Mutations in an antibody Fv modelled against bacterial single-stranded DNA-binding protein

Starting design: VH: QVQLVESGGGVVQPGRSLRLSCAASGFTFSDYNMHWIRQSPGKGLEWVAIIENDEDEKYYADSVKGRFTISRDNSKNTLYLQMNSLRAEDTAVYYCAKDLGEDYEYWNDMGVWGQGTTVTVSS VL: DIQMTQSPSTLSTSVGDRVTITCRASQSLFLVVAWYQQKPGKAPKLLIYKASSLHSGVPSRFSGSGSGTEFTLTISSLQPDDFATYYCQQHRSGFTFGQGTKLEIK

Target, bacterial single-stranded DNA-binding protein: MVAFNRVILAGNLVRDPEIRYLPSGLSVTSFAIAVNSRYRQNNELKEEVSYFDIVAFGKLGETCAEYLSKGRPVLVEGRLRQRRWESEGTKRSKIEVVAGGIQFLGGGPKSGGSEGEPGGTPTDTQEDDIPF

Predicted structure:
């Protein structure tokens, strides 16, 4: 009955995106981002890196595959999805973020605009192809 | 060792039907998508159809859509191709193939092929 | 459908030569390209997937490269066992094969 599922993450790609196509022709692009966090436990400062799997479908996914690479900072808005499957008789599951939108942070690889701006302000030359 | 053995080929007249079988062994058949591919002397390699491992989604090349039906019986480790309304241009060696990957990560690459069965459509 | 055009159609060469076979797509493919080897009377064998990843059991003298619309298969030092026909295949839209490149002994 009750349902709400939203996630917002900012982090850096840990590998280049990988694009695939389902037999239907729908593109599926996957990558992961590293998100750092700090917290206190027993009055000690702790640091943790979490890795989140991101999947993007269709044009959004193709844009990611074309323009993103390892190390790039992004903001991802989407929802969590649990995938379940069987492999050699073993049930497996995975939690992925299904991206609804992705904003490229930092300067574009081919753009001279916004260079030196903190916070990843979009540039005119790259951002027309990205949903943010 | 992965092994795929096709059978059911033969010589038939145009308009007739044939059913091909592909017996699979050496892997967990129900984990993999399966393909049919054909090869003719004049046209080379042509993909025919794919069937998904456990959802029964099926996709066909335009040249065979509406005439051919791919199916599988996971309990018998067997892939099938029902070929109806056969035409001369369907003459080829037909191969079954195991998809490279267990899910969409490696979909659409034919990792292991059978030896093929020959279908000849002529009057 | 995305057309795949291979060149050359036939290549005469000698053992030890470096061989390059090119496959051109009518549309950009990213990296969704595979290469197959076929010997007479036998089924094709997968060599390369994802444009450059070597399939298990394939000798390291085979390599693949390219992106977008142009892809190459390279054999660094041709062996007698490598005389065969080679096919590229795309799977971005449908599953289209190139017409083949026959590699012959000079």
């Amino acid at each position: 009955m009750v349902a709400f599922n939203r996630v917002i993450l900012a982090g850096n790609l840990v590998r280049d995106p990988e694009i695939r196509y389902l037999p239907s022709g729908l593109s599926v692009t996957s990558f992961a981002i590293a998100v750092n966090s700090r917290y206190r436990q027993n009055n000690e400062l702790k640091e943790e890196v979490s890795y989140f799997d991101i999947v993007a479908f269709g044009k959004l996914g193709e844009t990611c595959a074309e323009y993103l690479s390892k190390g790039r900072p992004v903001l991802v808005e989407g929802r969590l999805r649990q995938r379940r499957w069987e492999s050699e008789g073993t049930k497996r599951s995975k939690i992925e973020v299904v991206a609804g939108g992705i904003q490229f942070l930092g300067g574009g690889p081919k753009s001279g605009g916004s260079e030196g701006e903190p916070g990843g302000t979009p540039t005119d030359t790259q951002e027309d192809d990205i949903p943010f | 060792q992965v092994q795929l053995v096709e059978s059911g080929g033969g010589v038939v007249q145009p308009g007739r039907s044939l059913r091909l079988s592909c017996a699979a062994s050496g892997f967990t058949f129900s984990d993999y998508n399966m393909h049919w591919i054909r090869q003719s002397p004049g046209k080379g390699l042509e993909w025919v159809a794919i069937i998904e491992n456990d959802e029964d989604e099926k996709y066909y090349a335009d040249s065979v859509k509406g005439r051919f039906t791919i199916s599988r019986d996971n309990s018998k480790n067997t892939l099938y191709l029902q070929m109806n309304s056969l035409r001369a241009e369907d003459t080829a060696v037909y191969y079954c193939a195991k998809d490279l990957g267990e899910d969409y990560e490696y979909w659409n690459d034919m990792g292991v092929w059978g030896q093929g069965t020959t279908v000849t459509v002529s009057s | 459908d995305i057309q795949m055009t291979q060149s050359p159609s036939t290549l005469s060469t000698s053992v030890g030569d470096r061989v390059t076979i090119t496959c051109r797509a009518s549309q950009s493919l990213f990296l969704v390209v595979a290469w197959y080897q076929q010997k007479p009377g036998k089924a094709p064998k997968l060599l390369i997937y994802k444009a450059s990843s070597l399939h298990s059991g394939v000798p390291s003298r085979f390599s693949g490269s390219g992106s977008g619309t142009e892809f190459t298969l390279t054999i660094s030092s041709l062996q007698p066992d490598d005389f065969a026909t080679y096919y590229c295949q795309q799977h971005r839209s449908g599953f289209t094969f190139g017409q083949g490149t026959k590699l012959e002994i000079k």

The starting Fv sat across a target strand and loop spanning E18 to S24. Heavy I50, Y59 and W107 gathered around P23, and light F30, V32 and R92 around Y21, while heavy CDR-H3 and CDR-H1 reached R83, S87 and E88. Residues are numbered sequentially along each chain, and those not marked heavy or light, or listed under such a label, belong to the target. All structures and effects on binding were computational predictions, and none was measured.

Step 1. Heavy Y59I and E105A with light K50R decreased predicted affinity. Heavy Y59 had rested on P23 and S24, heavy E105 on R20, and light K50 had formed a salt bridge with E18. The variant could not be placed reliably, leaving the cause unresolved.

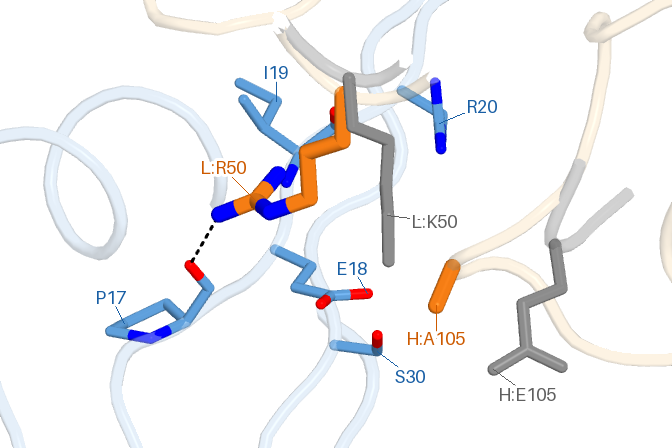
Light K50R and heavy E105A near E18 and R20, with old side chains gray, new ones orange and target residues blue. The close-ups each come from a single predicted structure, whose polar contacts are dashed; the discussion ignores those that don't recur across predictions.

Step 2. Heavy D31N, Y59S and Y104F were predicted to be neutral. Heavy N31 hydrogen-bonded to the backbone of E86 instead of E88, and the small heavy S59 kept P23 but lost S24. Heavy F104, still aromatic, moved from R83 to W85. The mutations were not kept.

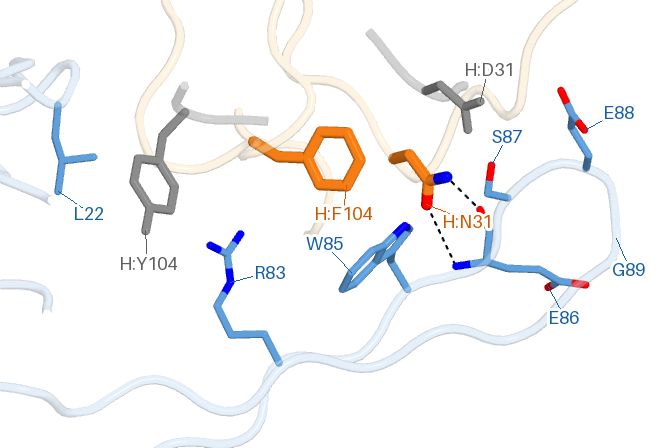
Heavy Y104F and D31N near R83, W85, E86 and E88.

Step 3. Heavy D31G and Y106F with light F30I were predicted to impair binding. Heavy D31 had met S87 and E88, whereas heavy Y106 only grazed R20. Light F30 had lain against I19, Y21, A65 and E66, a surface that isoleucine might cover less well, although the new pose was uncertain.

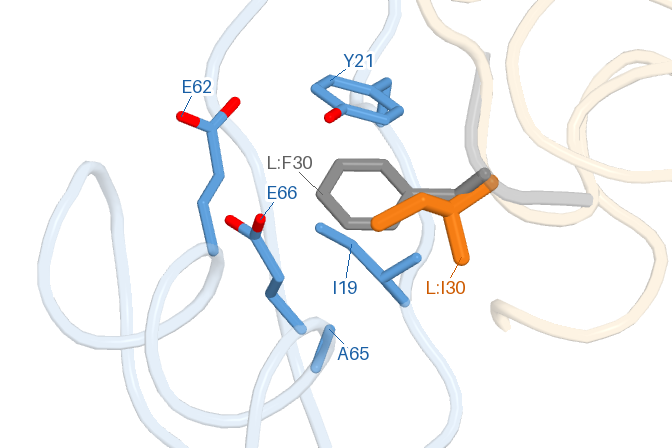
Light F30I near I19, Y21, A65 and E66, overlaid on the earlier pose.

Step 4. Heavy D31Q and Y59L with light K50R gave a large predicted loss. These positions had contacted E88, P23 and E18, respectively, and no dependable pose emerged. Arginine retained the charge at light 50, but its bulkier tip may have fitted poorly beside R20.

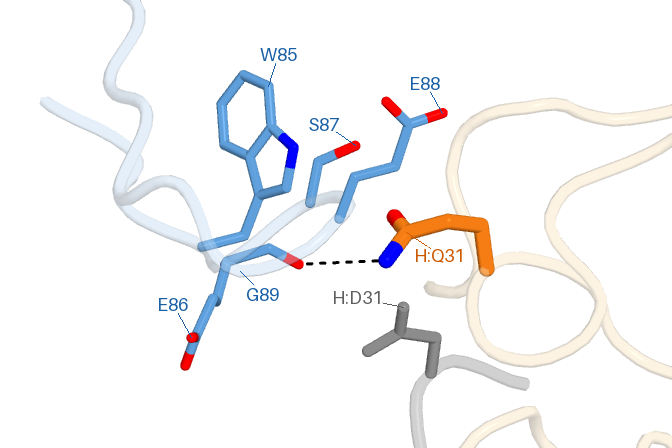
Heavy D31Q near S87 and E88.

Step 5. With heavy I50L and light K50A, predicted binding was much weaker. Leucine altered the shape of a side chain resting on P23, and alanine removed the charge that paired with E18. Either could have mattered, as the model settled on no clear arrangement.

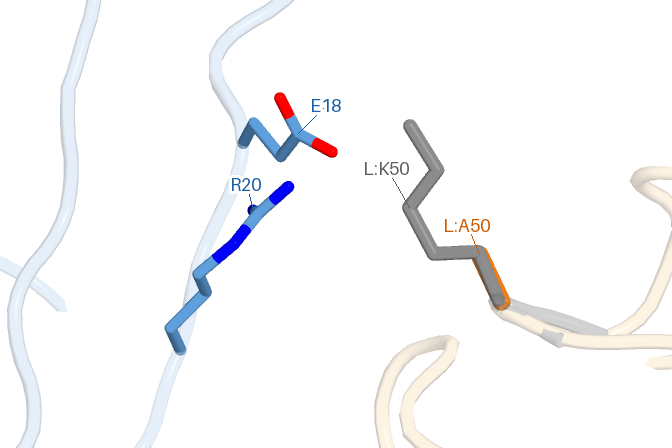
Light K50A near E18 and R20, superimposed on the earlier pose.

Step 6. Heavy Y104D with light V32N and R92F was predicted to be strongly deleterious. The mutations removed a ring lying against R83, a nonpolar contact with Y21, and an arginine that bonded to both Y21 and E62. Without a trustworthy pose, their contributions could not be separated.

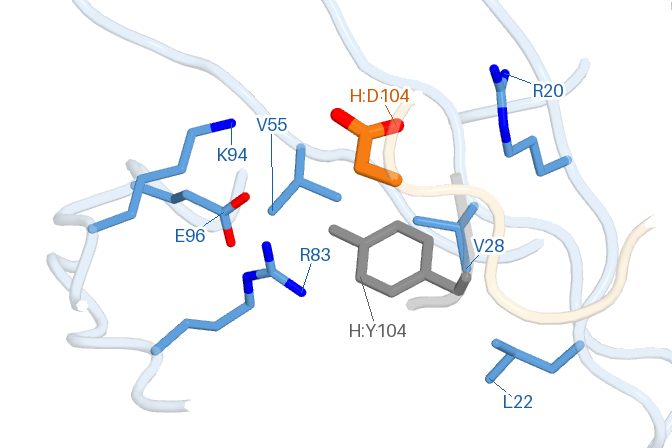
Heavy Y104D near L22 and R83, shown on the earlier pose.

Step 7. Heavy Y104L and light F30Y sharply decreased predicted affinity. Leucine replaced the flat ring beside R83, while tyrosine added a hydroxyl that may have been hard to accommodate among I19, Y21, A65 and E66. The variant's placement was unreliable.

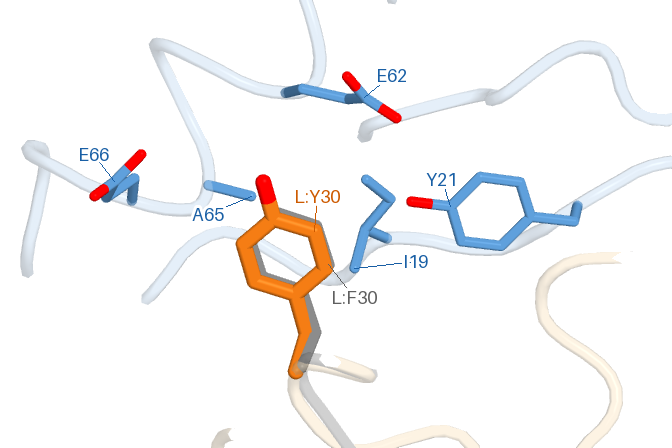
Light F30Y near I19, Y21, A65 and E66, overlaid on the earlier pose.

Step 8. Heavy E102K and Y104E with light H91Y gave a predicted loss. Heavy E102 had no stable contact and light H91 only brushed Y21. Losing the heavy Y104 ring against R83 was therefore a plausible cause, though the pose was again uncertain.

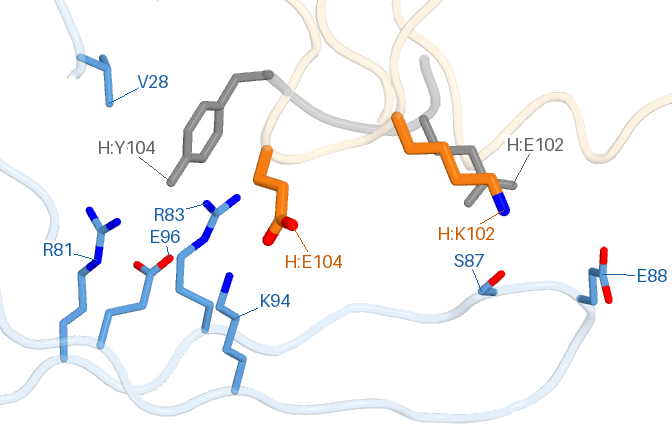
Heavy Y104E and E102K near R81, R83, S87 and E88.

Step 9. Heavy D56S, E102D and Y106A increased predicted affinity and became the running best. Heavy 56 remained away from the target, heavy D102 came to graze W85, and heavy A106 brushed R20 as the tyrosine had. These marginal contacts did not explain the gain.

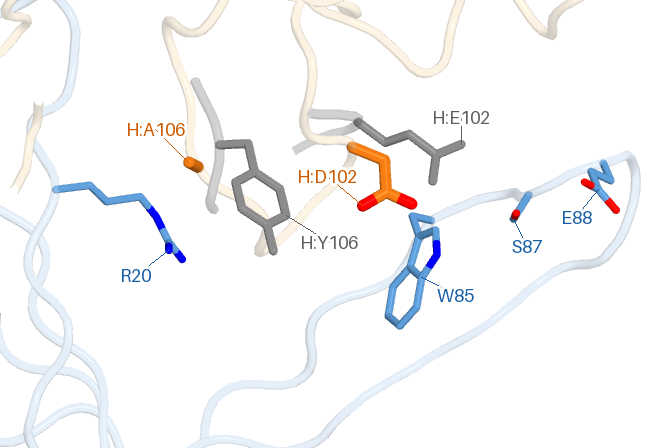
Heavy Y106A and E102D near R20 and W85.

Step 10. Heavy T28I and light R92K left predicted binding about the same and were not kept. Heavy I28 made fuller contact with E88 than threonine had. Light K92 still lay against Y21 but lost the hydrogen bond to it and the salt bridge with E62, so the effects may have cancelled.

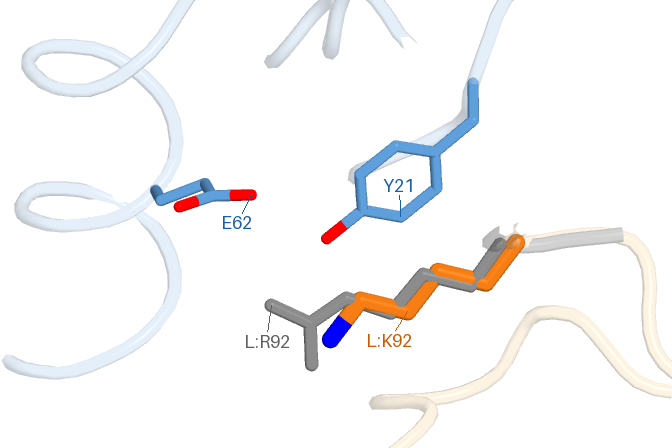
Light R92K near Y21 and E62.

Step 11. Heavy E52V and G101S were predicted to improve binding and were carried forward. Valine brought a nonpolar group to the edge of P23, where glutamate had made no lasting contact. Heavy S101 stayed off the target but may have stiffened CDR-H3, in which heavy D102 now met S87, D103 paired with R83 and Y104 lay against L22.

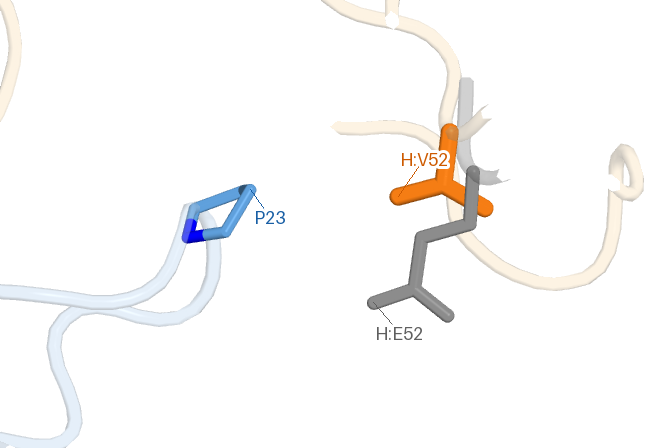
Heavy E52V near P23.

Step 12. Heavy D102Q and D103L weakened predicted binding. Heavy Q102 traded a hydrogen bond with S87 for one with the E86 backbone, and heavy L103 could not keep the salt bridge with R83. Heavy Y104 also lost P23, and heavy E105 lost L22 and F57, suggesting that the aspartates helped seat the loop.

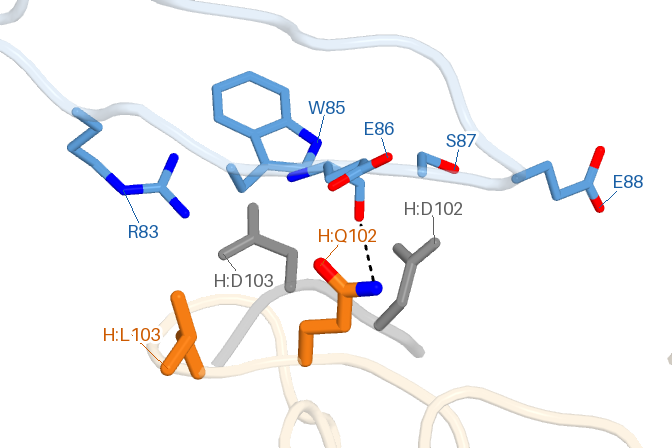
Heavy D102Q and D103L near R83, E86 and S87.

Step 13. Heavy W107P, N108Q and D109I produced a predicted gain and were retained. The tryptophan had by then shifted onto E18 and R20, and proline kept only R20. Heavy Q108 stayed on P23 without the hydrogen bond to the Y21 backbone, and heavy 109 remained out of contact. Light V32 gained R20, while light R92 lost its E62 salt bridge. The contacts offered little explanation, though proline may have steadied the loop.

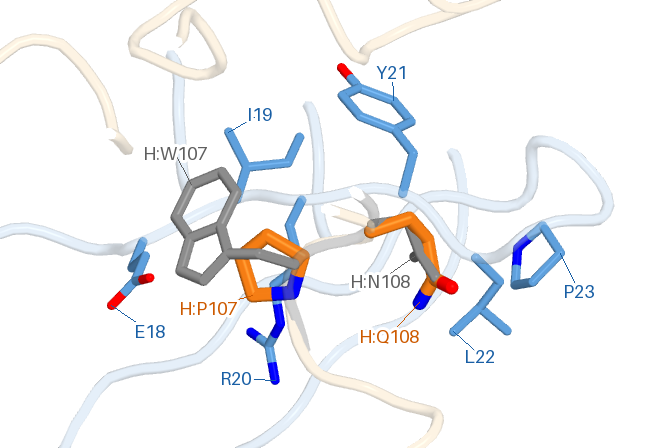
Heavy W107P and N108Q near E18, R20, Y21 and P23.

Step 14. Heavy D99N alone was predicted to be beneficial and joined the running best. Neither side chain held a contact with the target. Light V32 lost R20 and heavy D102 approached the like-charged E88, neither an obvious advantage. Removing the charge may have acted indirectly, through the conformation of CDR-H3.

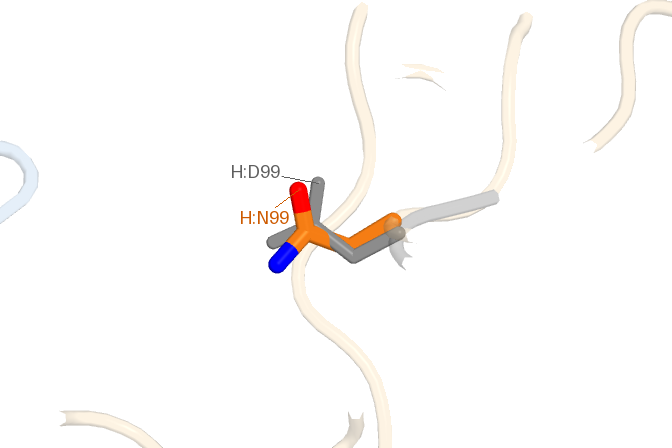
Heavy D99N, with no target residue close enough to be drawn.

Step 15. With heavy E55G and light L29I, L31K and H91L, predicted binding was stronger, and all four were kept. Only light 91 touched the target, grazing Y21 before and after. Light V32 gained I19, light K50 added packing against E18, and heavy D102 drew away from E88, suggesting an indirect improvement in fit.

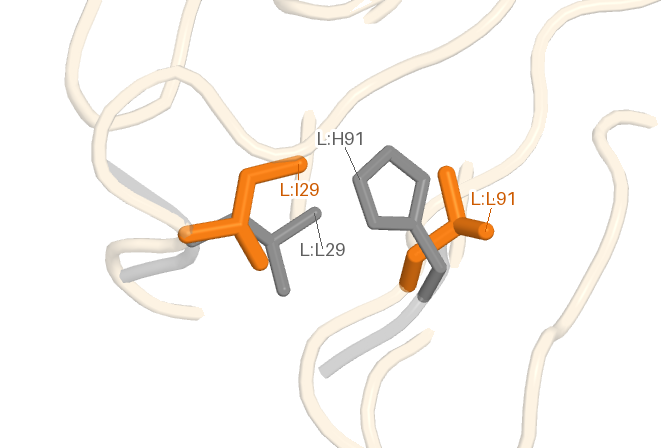
Light H91L and L29I, with no target residue near enough to be shown.

Step 16. Heavy Y104G and Q108R with light F30D were predicted to impair binding severely. Heavy R108 kept P23 and added hydrogen bonds to the Y21 and L22 backbone. However, heavy G104 hardly reached L22 and P23, light D30 kept I19 but lost A65 and E66, and heavy T28 lost its hydrogen bonds to E88. Removing both rings probably outweighed the new bonds.

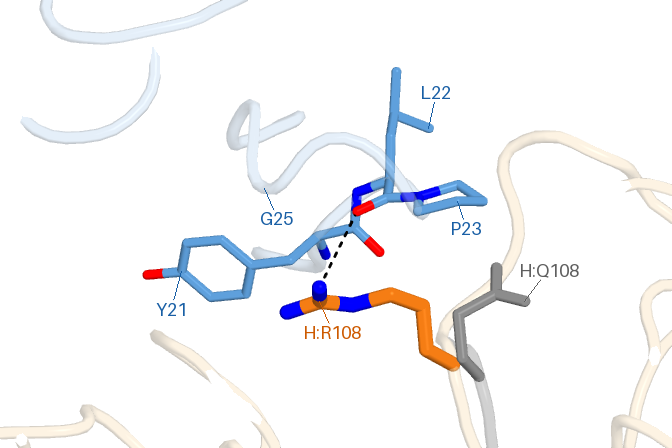
Heavy Q108R near Y21, L22 and P23.

Step 17. Heavy Y32K and light V32I decreased predicted affinity. Light I32 preserved the contacts with I19 and Y21. Heavy K32, despite its complementary charge, lost the tyrosine's hydrogen bond and packing with E88, and heavy T28 lost a backbone hydrogen bond there. This site was the likelier source of the loss.

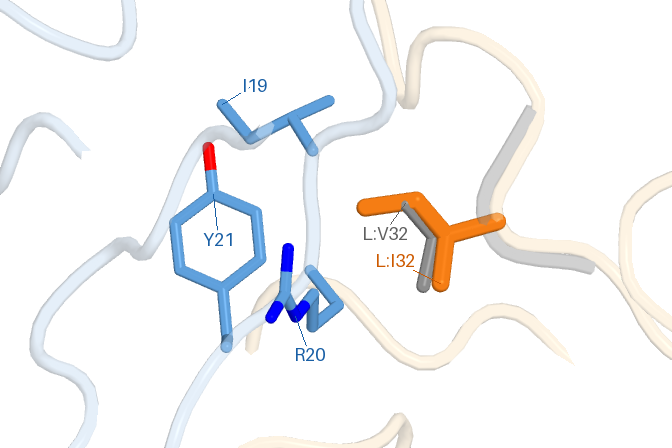
Light V32I near I19, R20 and Y21.

The best design overall came from step 15 and combined the mutations of steps 9, 11, 13, 14 and 15. Its predicted binding was much stronger than at the start, and its interface was modelled with confidence.

Final design: VH: QVQLVESGGGVVQPGRSLRLSCAASGFTFSDYNMHWIRQSPGKGLEWVAIIVNDGSEKYYADSVKGRFTISRDNSKNTLYLQMNSLRAEDTAVYYCAKNLSDDYEAPQIMGVWGQGTTVTVSS VL: DIQMTQSPSTLSTSVGDRVTITCRASQSIFKVVAWYQQKPGKAPKLLIYKASSLHSGVPSRFSGSGSGTEFTLTISSLQPDDFATYYCQQLRSGFTFGQGTKLEIK

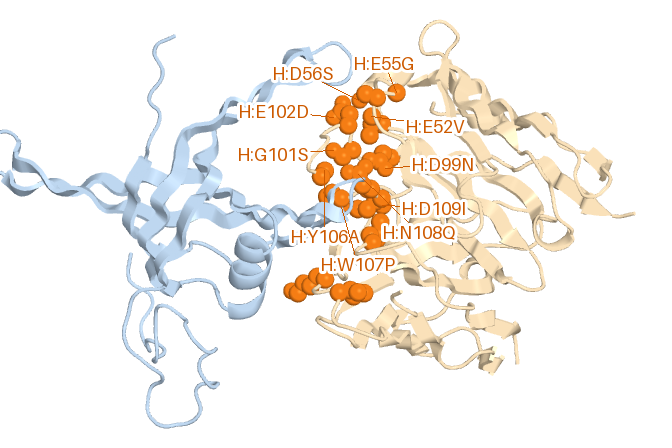
The final complex, with the target pale blue, the binder pale orange and side chains that differ from the start as orange spheres.

The predictions favored nonpolar and aromatic cover for the target's I19 to P23 stretch. Heavy I50, V52, Y59 and Y104 surrounded P23, light V32 met I19 and Y21, and light F30 spanned I19 and the helix residues A65 and E66. Around this patch they favored complementary charges: heavy D103 and E105 against R83, with E105 also reaching R81, light K50 against E18, and light R92 against E62, although that last pair appeared dispensable. The S87 and E88 region was matched by hydrogen-bonding side chains at heavy T28, Y32 and D102.

The predictions argued against non-aromatic residues at heavy 104, against replacing light F30, light K50 or heavy Y32, and against neutralizing heavy D102 and D103 together. They favored several changes outside the direct contacts, often ones that removed an unengaged acidic side chain. Only heavy D99N was tested alone, so the other preferences remain inferences from groups of mutations.